Antibody variants against an Enterococcus VbhA domain protein

The antibody covers a largely helical surface on an antitoxin VbhA domain-containing protein from Enterococcus. Two stretches of the target contribute, one a mixture of polar, charged and aliphatic side chains, the other running to the end of the sequence and carrying several aromatic rings.

Target sequence: MDKSINKLVRNYQLEKANLANTKQKIISAVLEGLVNQTEAMTVKEAREYINETFNQYCGIEEIRADVTKNFEEYISHRKLFS

Starting antibody Fv: VH: QVQLQESGPGLVKPSETLSLTCTVSGFSSSNYIIHWVRQAPGKGLEWLGVIATNGIAGYNTPFTSRLTISVDTSKNQFSLKLSSVTAADTAVYYCARDFKVYLDHWGQGTLVTVSS VL: EIVLTQSPDFQSVTPKEKVTITCRASQSVQFFLHWYQQKPDQSPKLLIKHITILESGIPSRFSGSGSGTDFTLTINSLEAEDAATYYCQQMKSLPYTFGQGTKLEIK

The structures and the changes in binding described here all come from computation, and none is measured. Numbering is sequential along each chain. Each design adds one mutation to the reference, meaning the best design so far, and is compared with it.

The first design carries heavy-chain I33V, and predicted affinity is about the same. The isoleucine, in CDR-H1, rests against the ring of target F81, whereas valine, one carbon shorter, only grazes it. That bit of packing seems dispensable, and the starting antibody remains the reference.

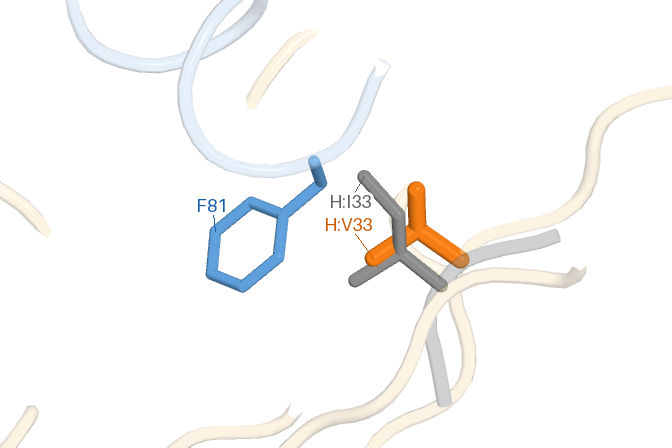
Heavy-chain I33V beside target F81, with the old side chain in gray, the new one in orange and target residues in blue. The close-ups each come from a single predicted structure, whose polar contacts are dashed; some don't hold up in repeat predictions, and the text doesn't count them.

With heavy-chain V50W, the antibody is predicted to bind far more weakly. This CDR-H2 valine also lies against target F81. The tryptophan variant cannot be placed reliably on the target, so I can only suggest that the bulky indole takes up room that F81 needs.

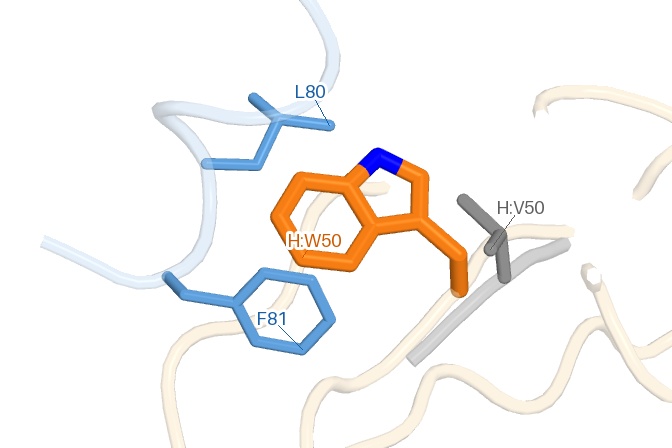
Heavy-chain V50W with target L80 and F81.

Light-chain K92N, in CDR-L3, is predicted to bind worse. The lysine lies along target E73 and forms a salt bridge with it, while its backbone hydrogen-bonds to target H77. There is no dependable structure for the variant, but a short, neutral asparagine cannot keep the charge pair, which probably accounts for the loss.

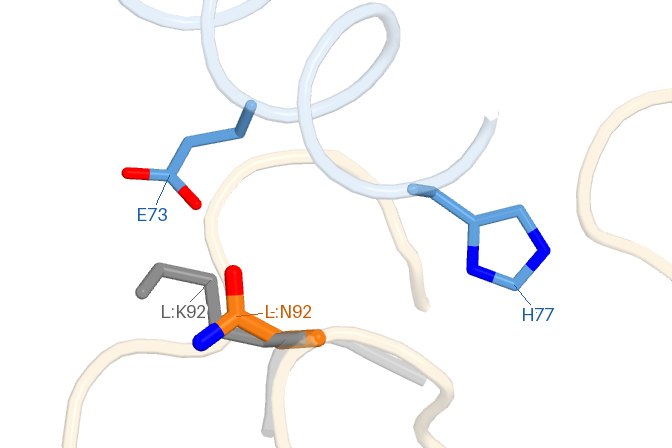
Light-chain K92N with target E73 and H77.

Predicted affinity rises with light-chain F31T, in CDR-L1. Phenylalanine leans on target L31 and N70, with a backbone hydrogen bond to N70. Threonine keeps that bond, fits against target S28 and L31, and adds side-chain hydrogen bonds to target Q24 and N70. A small hydroxyl group apparently suits these two amides better than a ring does.

Other contacts shift too. Heavy-chain D98 takes over from the backbone of light-chain M91 in bonding to target H77, light-chain F32 reaches target N70, and light-chain H50 loses its hydrogen bond to target E32. This design becomes the reference.

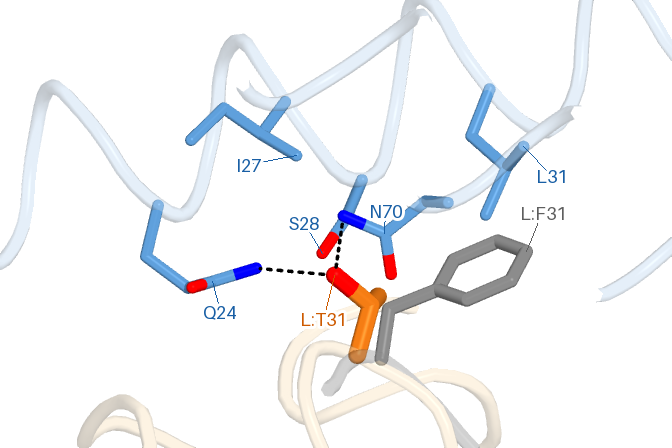
Light-chain F31T among target Q24, I27, S28, L31 and N70.

At the same position, light-chain T31Q is much less likely to bind, by the model. The complex is too uncertain to read contacts from. Glutamine is polar too, but presumably too long to sit where threonine bridges target Q24 and N70.

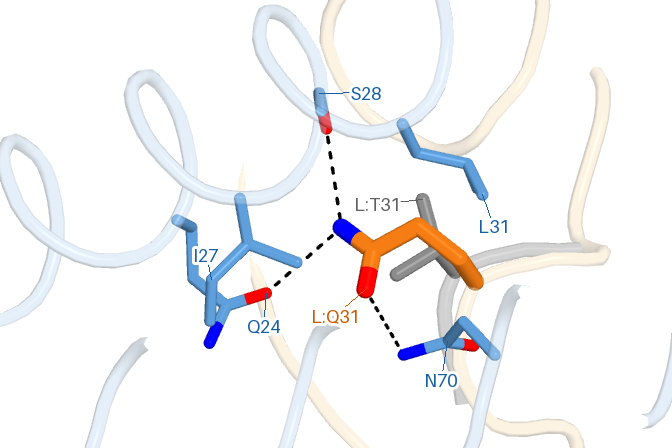
Light-chain T31Q among target Q24, I27, S28, L31 and N70.

In CDR-L2, the predicted effect of light-chain I53S is negative. Isoleucine covers target S28 and E32, which serine hardly reaches, and light-chain T31 also loses its packing against target S28 and L31. The isoleucine's bulk may help seat both loops on this helix.

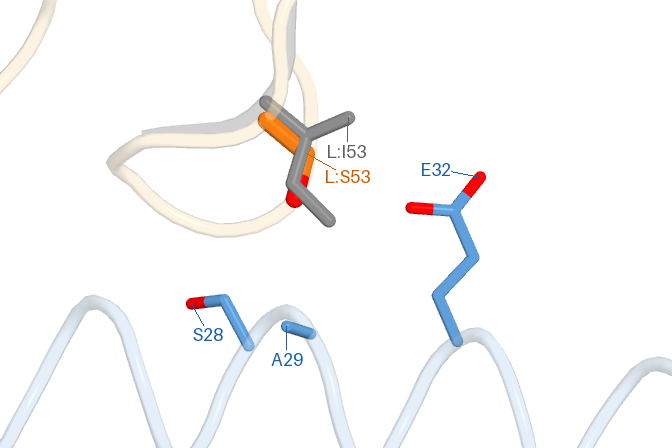
Light-chain I53S with target S28, A29 and E32.

Light-chain M91L leaves predicted binding essentially unchanged. In the reference this CDR-L3 methionine only brushes target H77, and leucine makes no consistent contact, although light-chain F32 picks up target L31. So marginal a side chain plausibly tolerates a similar hydrophobic replacement. The reference keeps methionine.

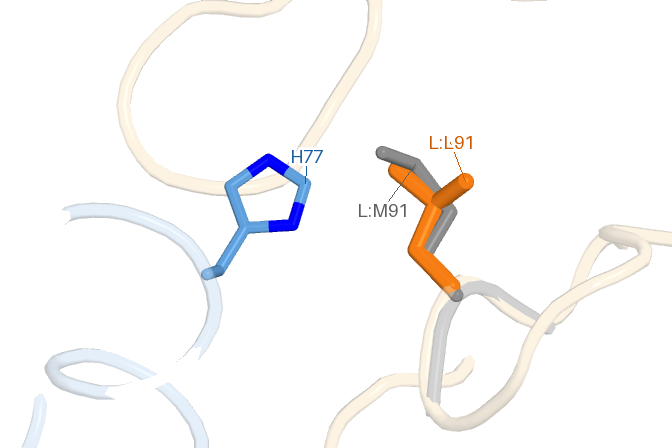
Light-chain M91L near target H77.

For light-chain I53H, predicted affinity falls sharply. Isoleucine sits against target S28 and E32, but the histidine variant yields no trustworthy arrangement to compare. My guess is that a flat, polar ring fits poorly where the branched aliphatic side chain lies.

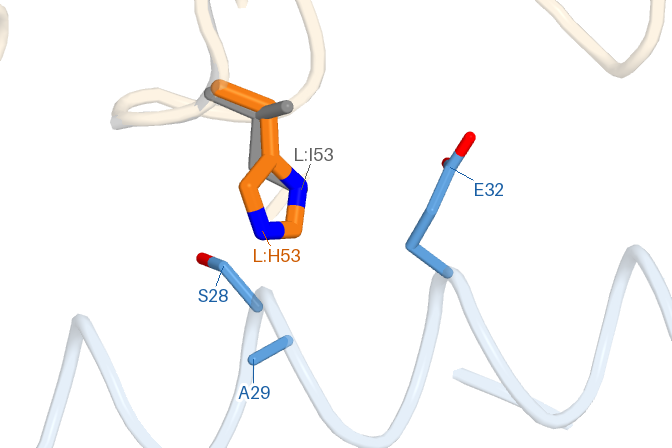
Light-chain I53H with target S28, A29 and E32.

Nearby, light-chain I51M is predicted to bind far worse. The isoleucine contacts target Q24, and where methionine would lie is uncertain. Since both are hydrophobic, shape is the likelier issue, with a long, flexible chain replacing a compact, branched one.

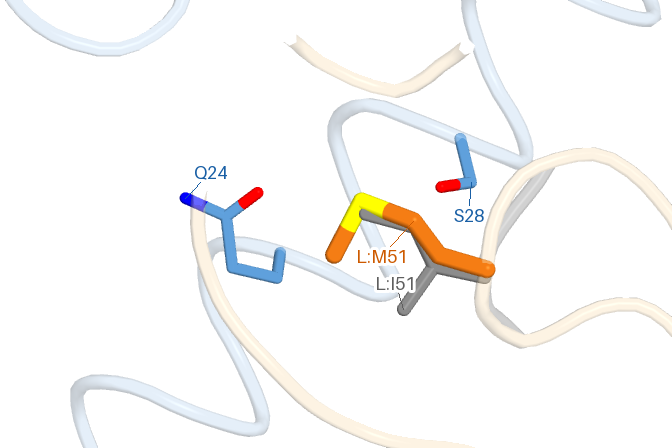
Light-chain I51M with target Q24 and S28.

The design with light-chain T31I is predicted to bind more weakly. Isoleucine touches target I27, S28, L31 and N70 and keeps the backbone bond to N70, but it cannot make threonine's side-chain hydrogen bonds. Light-chain F32 also lets go of target N70, and light-chain I53 of target E32. Extra nonpolar contact does not appear to repay the loss of the hydroxyl.

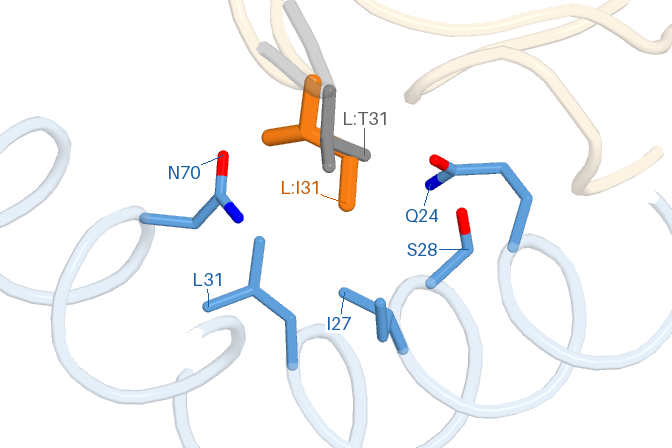
Light-chain T31I among target Q24, I27, S28, L31 and N70.

Heavy-chain G58H, in CDR-H2, is predicted to bind more tightly. Glycine has no lasting contact with the target, whereas histidine lies against target L80 and F81 and hydrogen-bonds to the L80 backbone. Around it, heavy-chain N54 gains a bond to the backbone of target F81, heavy-chain I56 meets target S82, and light-chain L94 meets target L80. The new ring seems to fill a vacancy and close the antibody around the end of the helix. This design, which also carries light-chain F31T, is now the reference.

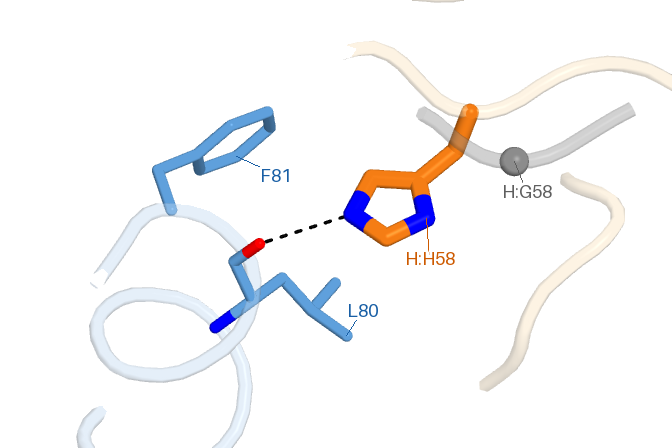
Heavy-chain G58H with target L80 and F81.

In CDR-H3, heavy-chain K100R has a positive predicted effect. Lysine already touches target V35, hydrogen-bonds to N36 and pairs with E39. Arginine keeps all of this, packs against N36 and adds a salt bridge to target E32, which heavy-chain Y102 now contacts as well. The charge is the same, so the advantage probably lies in a broad guanidinium group that can span both glutamates. The mutation is carried forward into the reference.

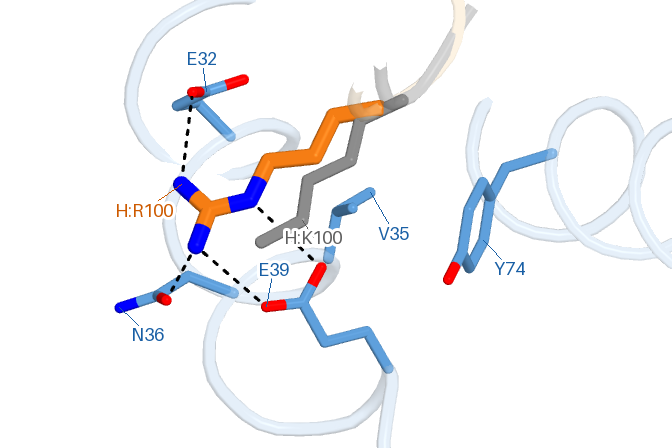
Heavy-chain K100R with target E32, V35, N36, E39 and Y74.

Light-chain Q30R is predicted to bind about as well as the reference. Glutamine rests on target K69 and E73. Arginine adds contact with target N70 and a salt bridge to E73, but brings its positive charge close to K69, and light-chain T52 loses touch with target Q24. Attraction and repulsion may roughly cancel, and glutamine stays.

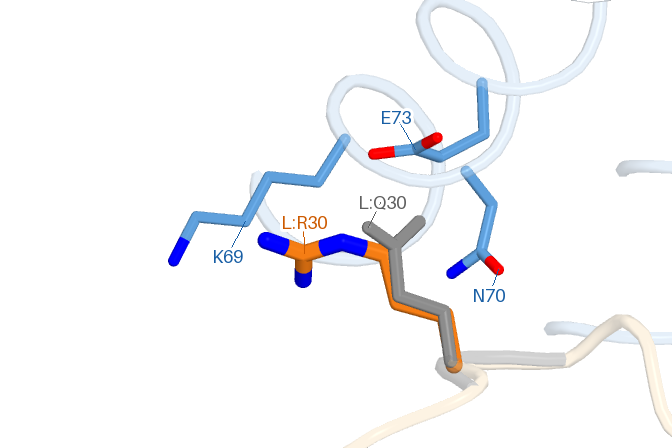
Light-chain Q30R with target K69, N70 and E73.

Predicted affinity falls steeply with heavy-chain H58F. Phenylalanine still lies against target L80 and F81, but has no ring nitrogen to bond to the L80 backbone. Contacts of heavy-chain Y102 with target E32 and of light-chain T52 with target Q24 also disappear. This suggests that histidine contributes more than a flat surface.

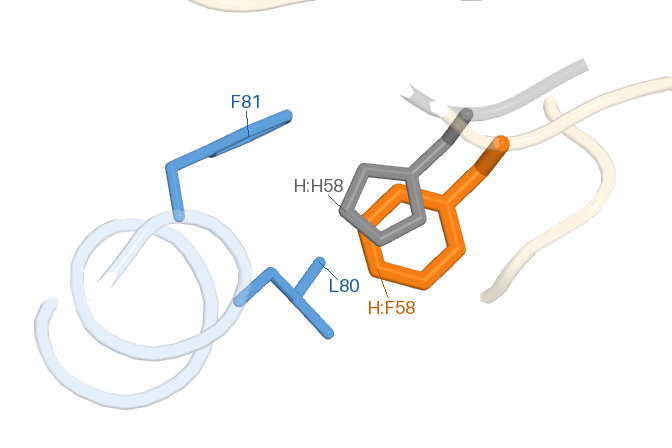
Heavy-chain H58F with target L80 and F81.

Heavy-chain H58L is far less likely to bind, by the model. Leucine likewise keeps the packing on target L80 and F81 and forfeits the hydrogen bond, and heavy-chain Y102 again leaves target E32. Two differently shaped nonpolar residues thus point to the same explanation, that a side chain covering this backbone needs to offer it a polar partner.

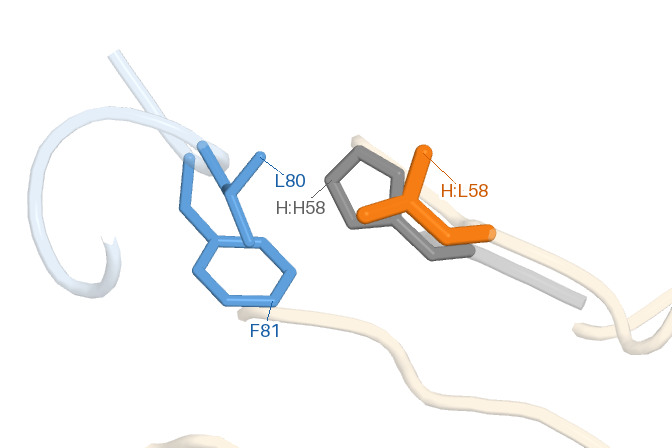
Heavy-chain H58L with target L80 and F81.

With light-chain I51Q, the antibody is predicted to bind much worse. Glutamine contacts target Q24 just as isoleucine does, so the visible differences lie elsewhere. Light-chain T31 gains packing on target N70 but loses its hydrogen bond to Q24 and its contact with S28, and heavy-chain Y102 comes away from target E32. The longer side chain may disturb the neighbouring polar network.

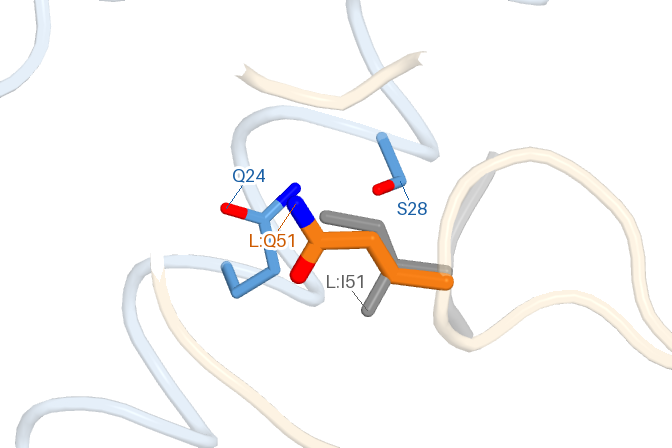
Light-chain I51Q with target Q24 and S28.

Light-chain I51V makes little difference to predicted affinity. Valine preserves the contact with target Q24, although heavy-chain Y102 no longer packs against target E32. That loss alone is therefore unlikely to explain the large drops in other designs. Set beside methionine and glutamine, valine suggests that this position favors beta branching. The reference retains isoleucine.

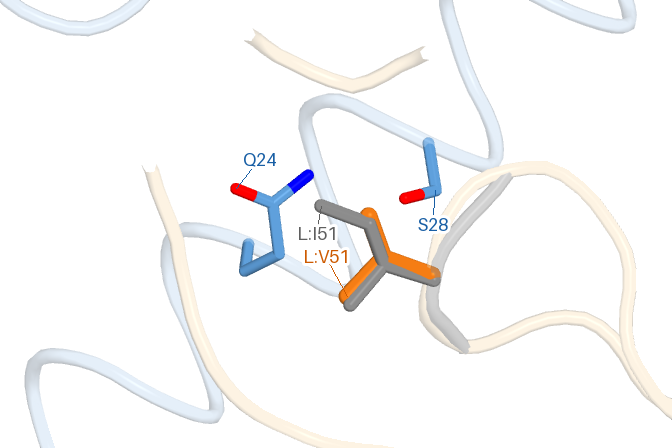
Light-chain I51V with target Q24 and S28.

The best design of the series combines light-chain F31T with heavy-chain G58H and K100R. It is predicted to bind far better than the starting antibody, and its interface is modelled with confidence.

Final antibody Fv: VH: QVQLQESGPGLVKPSETLSLTCTVSGFSSSNYIIHWVRQAPGKGLEWLGVIATNGIAHYNTPFTSRLTISVDTSKNQFSLKLSSVTAADTAVYYCARDFRVYLDHWGQGTLVTVSS VL: EIVLTQSPDFQSVTPKEKVTITCRASQSVQTFLHWYQQKPDQSPKLLIKHITILESGIPSRFSGSGSGTDFTLTINSLEAEDAATYYCQQMKSLPYTFGQGTKLEIK

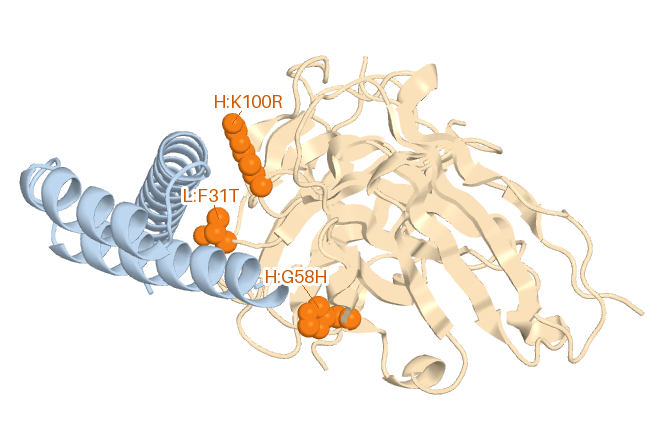
The final complex, with the target in pale blue, the antibody in pale orange and the side chains that differ from the start as orange spheres.

On the target helix spanning Q24 to E39, the predictions favor a small hydrogen-bonding threonine at light-chain 31, linking target Q24 across to N70, and an arginine at heavy-chain 100, reaching both target E32 and E39. They also favor branched aliphatic residues alongside, isoleucine or valine at light-chain 51 and isoleucine at light-chain 53. On the other stretch, they favor lysine at light-chain 92 opposite target E73, a compact valine at heavy-chain 50 against target F81, and histidine at heavy-chain 58, which both packs and bonds to the backbone of target L80.

Heavy-chain 33 and light-chain 30 and 91 tolerate the replacements tried. The predictions argue against a bulky ring at heavy-chain 50, purely nonpolar side chains at heavy-chain 58, larger or nonpolar ones at light-chain 31, long flexible ones at light-chain 51, serine or histidine at light-chain 53, and a short neutral residue at light-chain 92.